A patch of protein surface that mixes charged and greasy side chains sets a binder two tasks at once. It must cover the hydrocarbon, and it must offer a partner to each polar group that it takes out of water. The bacterial UPF0102 protein SAMN06297421_101632 presents such a patch, where a helix bearing both carboxylates and aliphatic side chains lies beside strands and loops.

The target sequence is: MKWTYETGLLGEEIAAQWLEDHYGMRLLESRYKTKAGEIDLIMLDKDTVVFVEVKTRMTSLPGTGIAAVNQQKQRRIARAATLYLMRMEWLGKAVRFDVMEVHPDDMLYIPNAFQPGGMFYR

The starting binder is an antibody Fv: VH: QVQLVQSGAEVKKPGASVKVSCKASGYNITYYRMNWMRQAPGQGLEWMGWILGYFGTTKYADKFQGRVTFTLDTSISTAYMELSRLRSDDTAVYYCARLYLLERNFEYWGQGTLVTVSS VL: DVVMTQSPLSLPVTLGQPASISCRSSQSLSDPFVSPILHWYLQKPGQSPQLLIYKVSNRASGVPDRFSGSGSGTDFTLKISRVEAEDVGVYYCMQAFSSHYTFGQGTKLEIK

Modelled complex:
Amino acid sequence: MKWTYETGLLGEEIAAQWLEDHYGMRLLESRYKTKAGEIDLIMLDKDTVVFVEVKTRMTSLPGTGIAAVNQQKQRRIARAATLYLMRMEWLGKAVRFDVMEVHPDDMLYIPNAFQPGGMFYR
Amino acid sequence: QVQLVQSGAEVKKPGASVKVSCKASGYNITYYRMNWMRQAPGQGLEWMGWILGYFGTTKYADKFQGRVTFTLDTSISTAYMELSRLRSDDTAVYYCARLYLLERNFEYWGQGTLVTVSS
Amino acid sequence: DVVMTQSPLSLPVTLGQPASISCRSSQSLSDPFVSPILHWYLQKPGQSPQLLIYKVSNRASGVPDRFSGSGSGTDFTLKISRVEAEDVGVYYCMQAFSSHYTFGQGTKLEIK
Repeated sequence: MKWTYETGLLGEEIAAQWLEDHYGMRLLESRYKTKAGEIDLIMLDKDTVVFVEVKTRMTSLPGTGIAAVNQQKQRRIARAATLYLMRMEWLGKAVRFDVMEVHPDDMLYIPNAFQPGGMFYR
Repeated sequence: QVQLVQSGAEVKKPGASVKVSCKASGYNITYYRMNWMRQAPGQGLEWMGWILGYFGTTKYADKFQGRVTFTLDTSISTAYMELSRLRSDDTAVYYCARLYLLERNFEYWGQGTLVTVSS
Repeated sequence: DVVMTQSPLSLPVTLGQPASISCRSSQSLSDPFVSPILHWYLQKPGQSPQLLIYKVSNRASGVPDRFSGSGSGTDFTLKISRVEAEDVGVYYCMQAFSSHYTFGQGTKLEIK
């Protein structure tokens, strides 16, 4: 399978379908944007709120720098996650930051891919 | 533009099978769950299940489990619904519709296919 | 399965007057984690259904602002502030809160 013209919008849909089908997660929010940052998917894995960064690749898996999220991006995700948790009154809930890399024919899922500092330490 | 175009009306006898096609254009049929609904005359809509090409998976509503089969031919961008052992109460208009999972709604529907089951 | 019950099933309305359609679910669609996933569709005569309102209160693209949705828990309402001739058809609520989607029986809106 190869990506089509619409692949830029599809990565998040495919990631959500995978997480629902293979892990039983529930989609809470998609494309959550704030002044401080944005989160591609917010999922619920049992009682854990999971913030997912989705990376869409245009070609089949080459086996490269797949899961890295630089520290600046991590900080923006953490700020958006904090705002989401405040809005939901969930500052005390268990949280996790995952990465999903989506390719035309397959995907790589990295649970607990990073742990931003501050309130998410641990 | 996303379009879903279904095969034409069919008349069947009880005990036969019917296979309805749904050809998609304007998007890659592989990446979205294609859902099937039906609507008996004077009745409401009933969800039958879905097929997803990307993972090769299907889900069937319990009522239709064992009688319905969804298939997909991605080379011609076409989904199929086959319903077997037809009864007179299977007379309905059958619709395909694309699920947008992030919102869980059906924005794009086929035009419907009337299947009439009569002796 | 979650049963969706609409009322009224038949709704004759004078042009320019308001209309209101009720949809009740057999189980609460409210969840502390997820907003109710309750949609409204309109099926105009001779057409396939079209999305009207999604997630209780959000209008789909191109839907006039005379349509509004509200509700929570088990009780949901679609309102049309001023009925126009083009609004004739059958209105369905649908829950997608569970993994098995269900529709209401439909409400046929007609002009008196």

All structures here are computed, and each gain or loss in binding is a prediction that no measurement has checked. Residues are numbered sequentially along each chain, not by an antibody scheme. Each design is made from, and compared with, the best one so far, called the parent sequence.

## Design 1: heavy-chain L99H and light-chain V34R

Heavy-chain Leu99, in CDR-H3, grazes target Glu13, while light-chain Val34, in CDR-L1, lies at the fringe of target Arg26, Leu27 and Leu28. The variant carrying L99H and V34R is predicted to bind far more weakly than the parent sequence. It has no reliable modelled pose. An arginine near target Arg26 may be repelled, but either swap could be responsible.

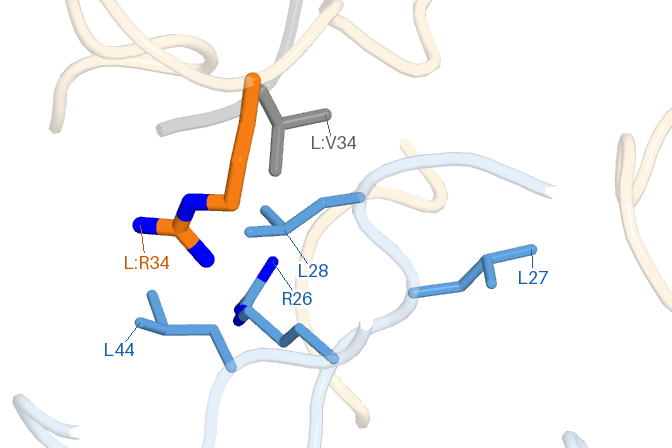
Light-chain V34R is shown with target Arg26, Leu27, Leu28 and Leu44, the old side chain in gray, the new one in orange and the target residues in blue. Only one of the repeated predictions is pictured each time, with dashes for its possible hydrogen bonds; only those that persist from model to model count as bonds in the text.

## Design 2: heavy-chain F55L

Heavy-chain Phe55, in CDR-H2, rests against target Gln17, Trp18, His22 and Met107. With F55L, predicted binding deteriorates relative to the parent sequence. The leucine cannot be placed with confidence. It remains hydrophobic, so the loss probably reflects the size and flat face of the missing ring.

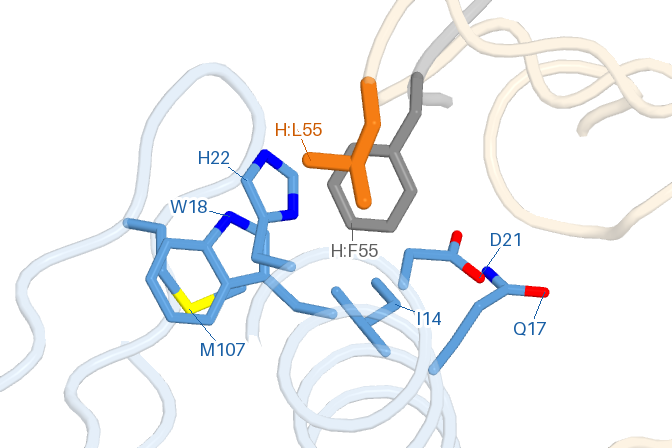
Heavy-chain F55L is shown among target Gln17, Trp18, His22 and Met107.

## Design 3: heavy-chain Y100K

Heavy-chain Tyr100, in CDR-H3, lies against target Glu13. Applied to this binder, Y100K is predicted to be highly detrimental to binding. No dependable structure emerges. Although lysine could in principle pair with the glutamate, the position seems to depend more on aromatic packing than on opposite charge.

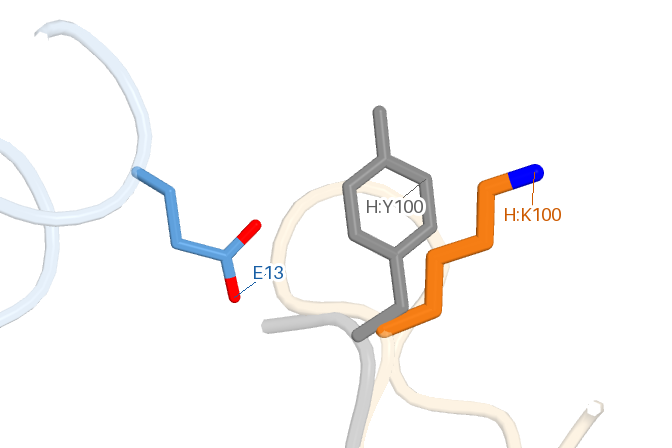
Heavy-chain Y100K is laid onto the parent's pose beside target Glu13.

## Design 4: heavy-chain Y54M and L102K

Heavy-chain Tyr54, in CDR-H2, touches target Ile14 and hydrogen-bonds to the backbone of target His103 and Asp106. Heavy-chain Leu102 leans on target Glu13. Owing to Y54M and L102K together, the complex is expected to weaken greatly. Its geometry is uncertain. Methionine lacks the hydrogen-bonding hydroxyl, and lysine brings charge to a packing position, so either may contribute.

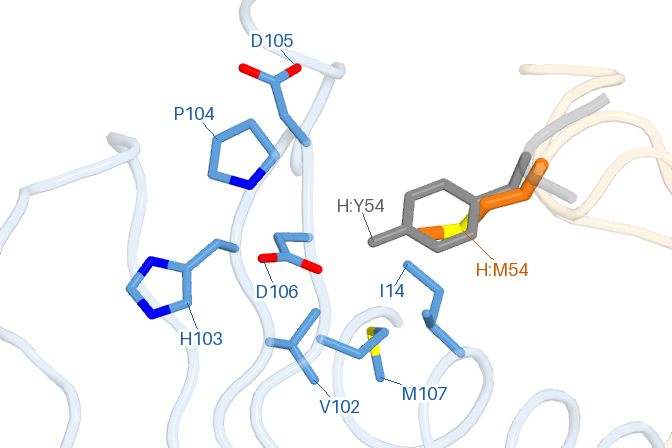
Heavy-chain Y54M appears with target Ile14 and the stretch from Val102 to Met107.

## Design 5: heavy-chain T30F and light-chain D31E

Heavy-chain Thr30, in CDR-H1, has no lasting contact with the target, whereas light-chain Asp31 forms a salt bridge with target Arg26. Relative to the parent sequence, T30F with D31E weakens the computed association. The new contacts are unresolved. The longer glutamate may misplace its charge, or the bulky phenylalanine may disturb its own loop.

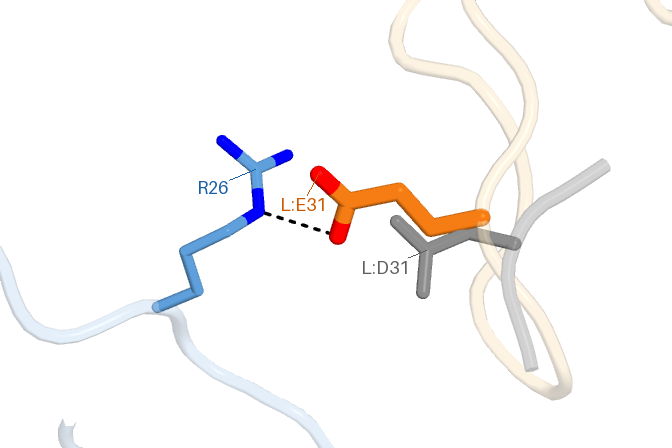
Light-chain D31E is drawn beside target Arg26.

## Design 6: heavy-chain R33Y

Heavy-chain Arg33, in CDR-H1, forms salt bridges with Glu20 and Asp21 on the target helix. The R33Y variant is expected to bind much more weakly than the parent sequence. No trustworthy pose is found. A neutral phenol, for all its size and polarity, probably cannot replace a cation between adjacent carboxylates.

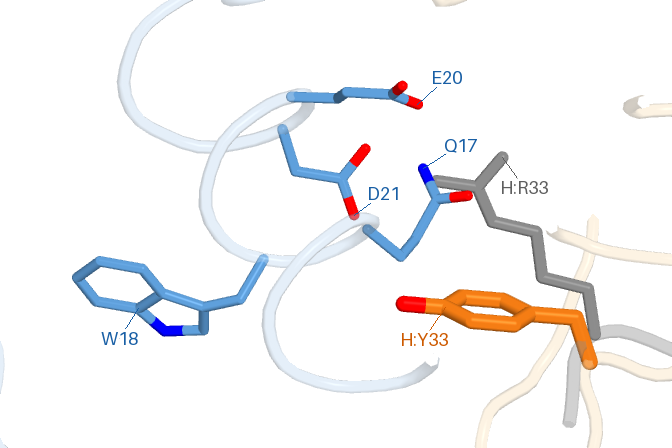
Heavy-chain R33Y is shown with target Gln17, Trp18, Glu20 and Asp21.

## Design 7: heavy-chain Y27R and light-chain P32V

Heavy-chain Tyr27 makes no persistent target contact, and light-chain Pro32 only brushes target Met88 and Trp90. With Y27R and P32V, predicted binding deteriorates sharply. The variant has no settled pose, and the old contacts do not explain the loss. One swap or both may alter the shape of a loop.

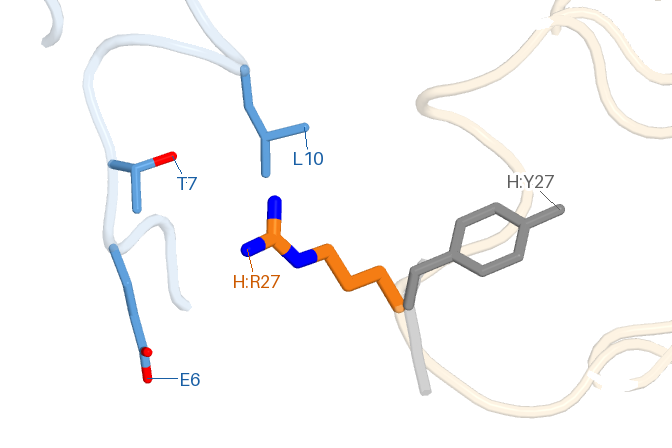
Heavy-chain Y27R appears with target Glu6, Thr7 and Leu10.

## Design 8: heavy-chain Y54R

Heavy-chain Tyr54 spans target Ile14 and the backbone of target His103 and Asp106. In this binder, Y54R is predicted to be highly beneficial for binding, and it enters the parent sequence.

The arginine still lies against Ile14 and now hydrogen-bonds to the backbone of target His103 and Pro104. Elsewhere, heavy-chain Thr57 gains contact with target Asp21, and heavy-chain Leu101 with target Glu20. Arginine probably suits the site because its aliphatic stem covers the isoleucine while its guanidinium offers donors to backbone carbonyls.

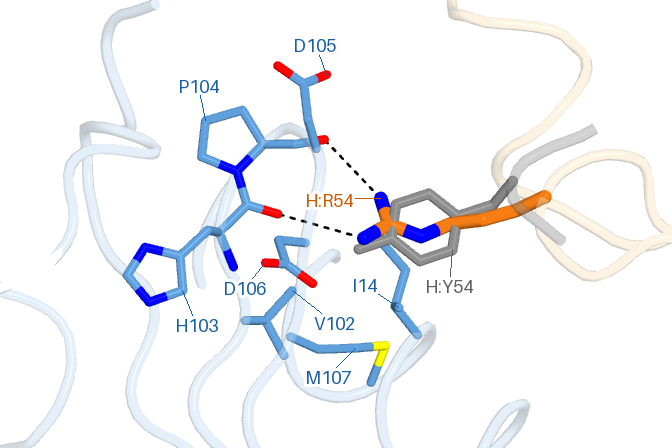
Heavy-chain Y54R is shown with target Ile14, His103, Pro104 and Asp106.

## Design 9: heavy-chain R33G

R33G removes the heavy-chain side chain that pairs with target Glu20 and Asp21. Owing to this swap, the modelled complex weakens greatly against the new parent sequence. No pose can be assigned with confidence. Glycine presumably leaves both acids without this partner and may also loosen the loop.

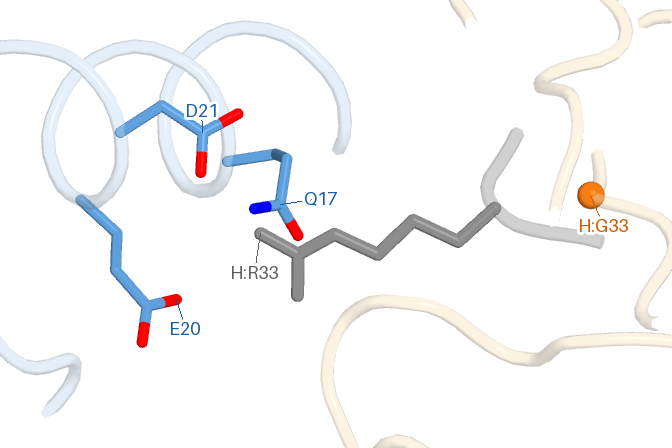
Heavy-chain R33G is drawn with target Gln17, Glu20 and Asp21.

## Design 10: heavy-chain Y100R

Y100R replaces the heavy-chain ring that rests on target Glu13. Relative to the parent sequence, it severely weakens the predicted association. The arginine's contacts are uncertain, but its agreement with lysine suggests that a nearby acid is not enough to make a site for a cation.

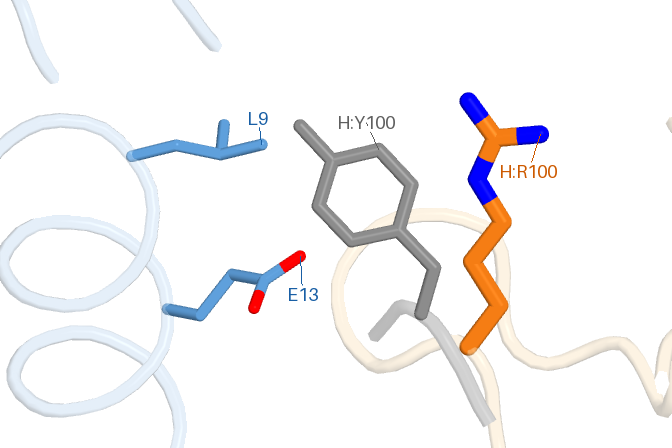
Heavy-chain Y100R appears beside target Leu9 and Glu13.

## Design 11: heavy-chain R33A

R33A leaves a methyl group where heavy-chain Arg33 reaches target Glu20 and Asp21. This variant is predicted to show far weaker binding than the parent sequence. Its pose is undetermined. Alanine lacks the unusual flexibility of glycine, so the missing salt bridges are the likelier explanation for both results.

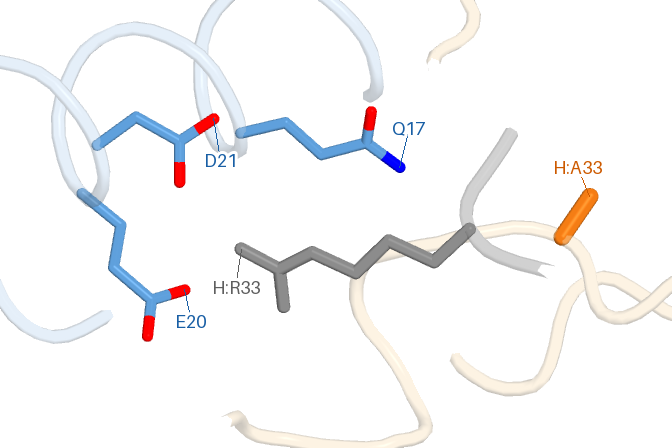
Heavy-chain R33A is shown with target Gln17, Glu20 and Asp21.

## Design 12: heavy-chain Y32R and R33S

Heavy-chain Tyr32 covers target Leu10 and Glu13, next to the salt bridges of heavy-chain Arg33. Y32R with R33S in effect moves the arginine back one position, and computed binding deteriorates steeply. There is no reliable structure to inspect. The displaced charge may not reach the acidic pair, although losing the tyrosine could also matter.

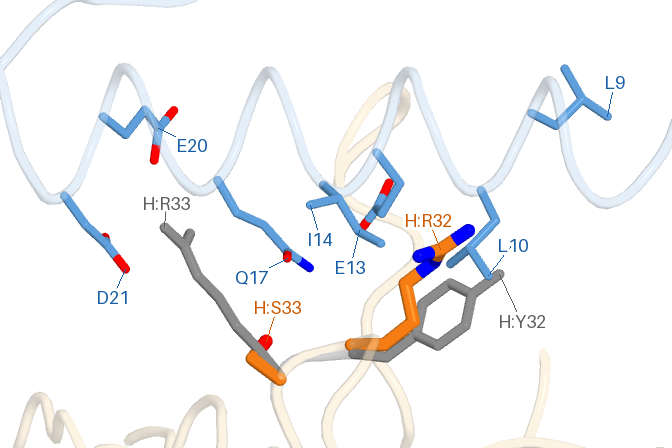
Heavy-chain Y32R and R33S are laid onto the parent's pose near target Leu10, Glu13, Glu20 and Asp21.

## Design 13: heavy-chain Y31D and light-chain V34L

In the parent sequence, heavy-chain Tyr31 touches target Leu10 and hydrogen-bonds through its own backbone to target Gln17. Light-chain Val34 sits against target Leu28. Applied together, Y31D and V34L are predicted to benefit binding, and both are carried forward.

The aspartate keeps both of the tyrosine's contacts, which suggests that the ring is dispensable. The leucine reaches target Arg26 as well as Leu28. That wider packing may account for the gain, but neither swap is tested alone.

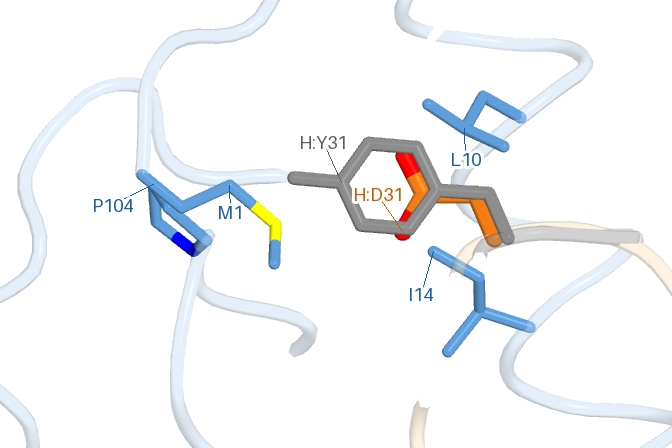
Heavy-chain Y31D is drawn with target Met1, Leu10, Ile14 and Pro104.

## Design 14: heavy-chain R54I

Heavy-chain Arg54 lies along target Ile14 and bonds to the backbone of target His103 and Pro104. Owing to R54I, the complex is predicted to weaken greatly. The new arrangement is unclear. Isoleucine offers hydrocarbon but no side-chain donor, so nonpolar contact alone appears insufficient here.

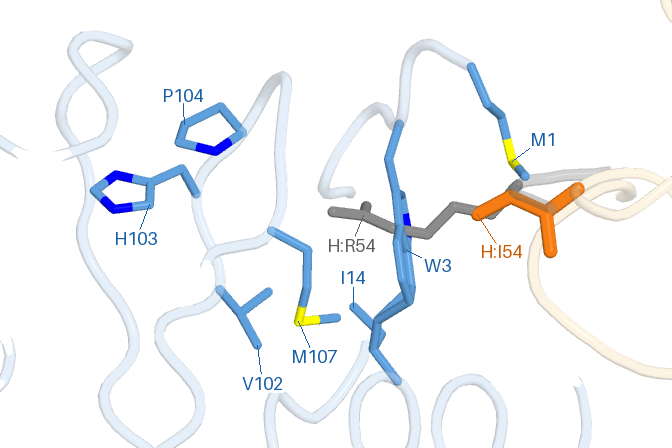
Heavy-chain R54I appears with target Ile14, His103, Pro104 and Met107.

## Design 15: heavy-chain R54F and Y100N

These swaps replace heavy-chain Arg54, at target Ile14, His103 and Pro104, and heavy-chain Tyr100, at target Glu13. Relative to the parent sequence, R54F with Y100N greatly weakens the modelled association. No convincing pose results. Lost hydrogen bonds at the first position and a lost ring at the second both fit the earlier designs, and their shares cannot be separated.

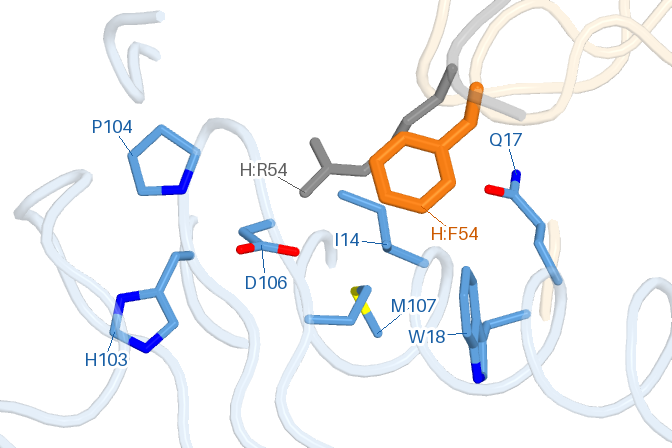
Heavy-chain R54F is laid onto the parent's pose near target Ile14, His103, Pro104 and Asp106.

## Design 16: light-chain P32I

Light-chain Pro32, in CDR-L1, makes only glancing contact with target Met88 and Trp90. The P32I variant is expected to bind more strongly than the parent sequence, which it now replaces.

The isoleucine settles against target Arg26, Leu28 and Trp90, and its neighbours adjust. Light-chain Asp31 loses its salt bridge to target Arg26, and light-chain Phe33 leaves target Leu44 and Trp90 for Leu28. The backbone of heavy-chain Leu102 gains a hydrogen bond to target Ser30, while heavy-chain Arg104 comes close to the like charge of target Arg26. Better packing, perhaps helped by release from proline's backbone constraint, appears to outweigh the electrostatic costs.

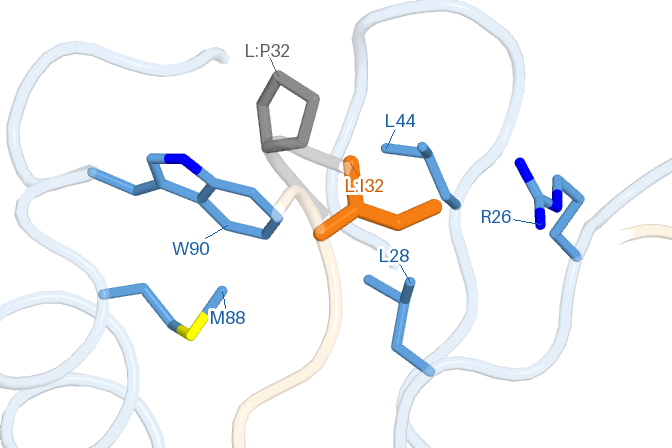
Light-chain P32I is shown among target Arg26, Leu28, Leu44, Met88 and Trp90.

## Design 17: heavy-chain T57V

Heavy-chain Thr57, in CDR-H2, both touches and hydrogen-bonds to target Asp21. T57V exchanges its hydroxyl for a methyl group, and predicted binding falls far below that of the parent sequence.

The valine still touches Asp21 but cannot bond to it. Light-chain Ile32 also loses contact with target Arg26 and Leu28, and heavy-chain Arg104 no longer sits close to Arg26. Since threonine and valine are nearly the same shape, the likely cost is covering a carboxylate without giving it a donor.

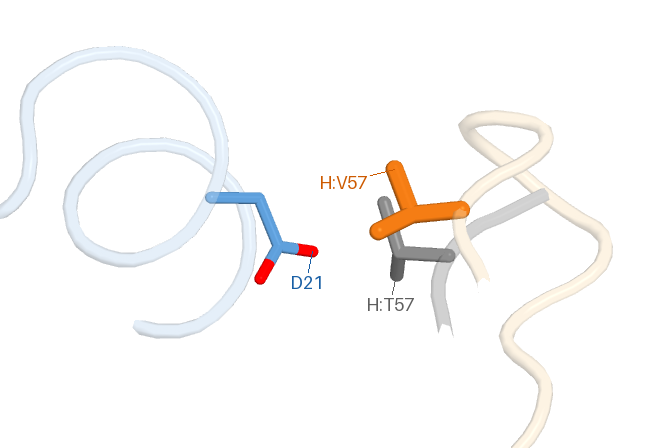
Heavy-chain T57V is drawn beside target Asp21.

## The resulting interface

The best design overall is design 16, which carries heavy-chain Y31D and Y54R with light-chain P32I and V34L. It is predicted to bind far better than the starting antibody, and its interface is modelled with confidence.

Its sequence is: VH: QVQLVQSGAEVKKPGASVKVSCKASGYNITDYRMNWMRQAPGQGLEWMGWILGRFGTTKYADKFQGRVTFTLDTSISTAYMELSRLRSDDTAVYYCARLYLLERNFEYWGQGTLVTVSS VL: DVVMTQSPLSLPVTLGQPASISCRSSQSLSDIFLSPILHWYLQKPGQSPQLLIYKVSNRASGVPDRFSGSGSGTDFTLKISRVEAEDVGVYYCMQAFSSHYTFGQGTKLEIK

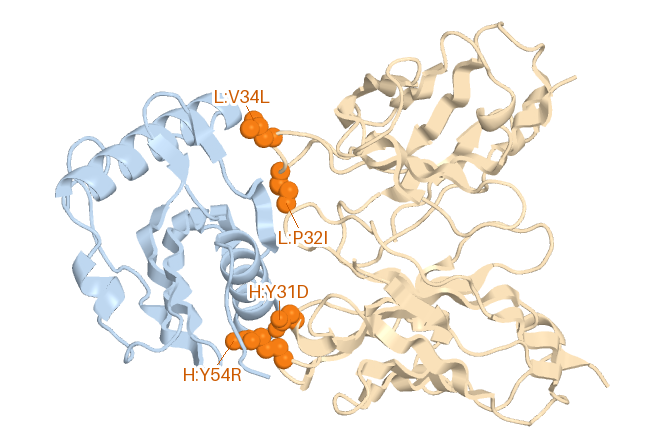
The whole final complex is shown with the target in pale blue, the binder in pale orange and the side chains that differ from the start as orange spheres.

Along the target helix, the predictions favor treating the acids differently. Target Glu20 and Asp21 take polar partners: heavy-chain Arg33 pairs with both, heavy-chain Arg104 with Glu20, and the hydroxyl of heavy-chain Thr57 with Asp21. Target Glu13 is instead enclosed by heavy-chain Tyr32, Tyr100 and Leu102, with hydrogen bonds from the CDR-H3 backbone.

Beside the helix, they favor arginine at heavy-chain position 54, long enough to cross target Ile14 and bond to the backbone beyond, and an aromatic ring at position 55 against target Trp18, His22 and Met107. In the light chain they favor isoleucine at position 32, near target Leu28 and Trp90. Light-chain Leu34, which ends up against target Tyr32, Arg87 and Met88, has support only in combination with heavy-chain Asp31.

The predictions argue against removing heavy-chain Arg33, trading heavy-chain Tyr100 for a cation, reducing heavy-chain Phe55 to leucine, or placing a purely nonpolar side chain at heavy-chain position 54 or 57.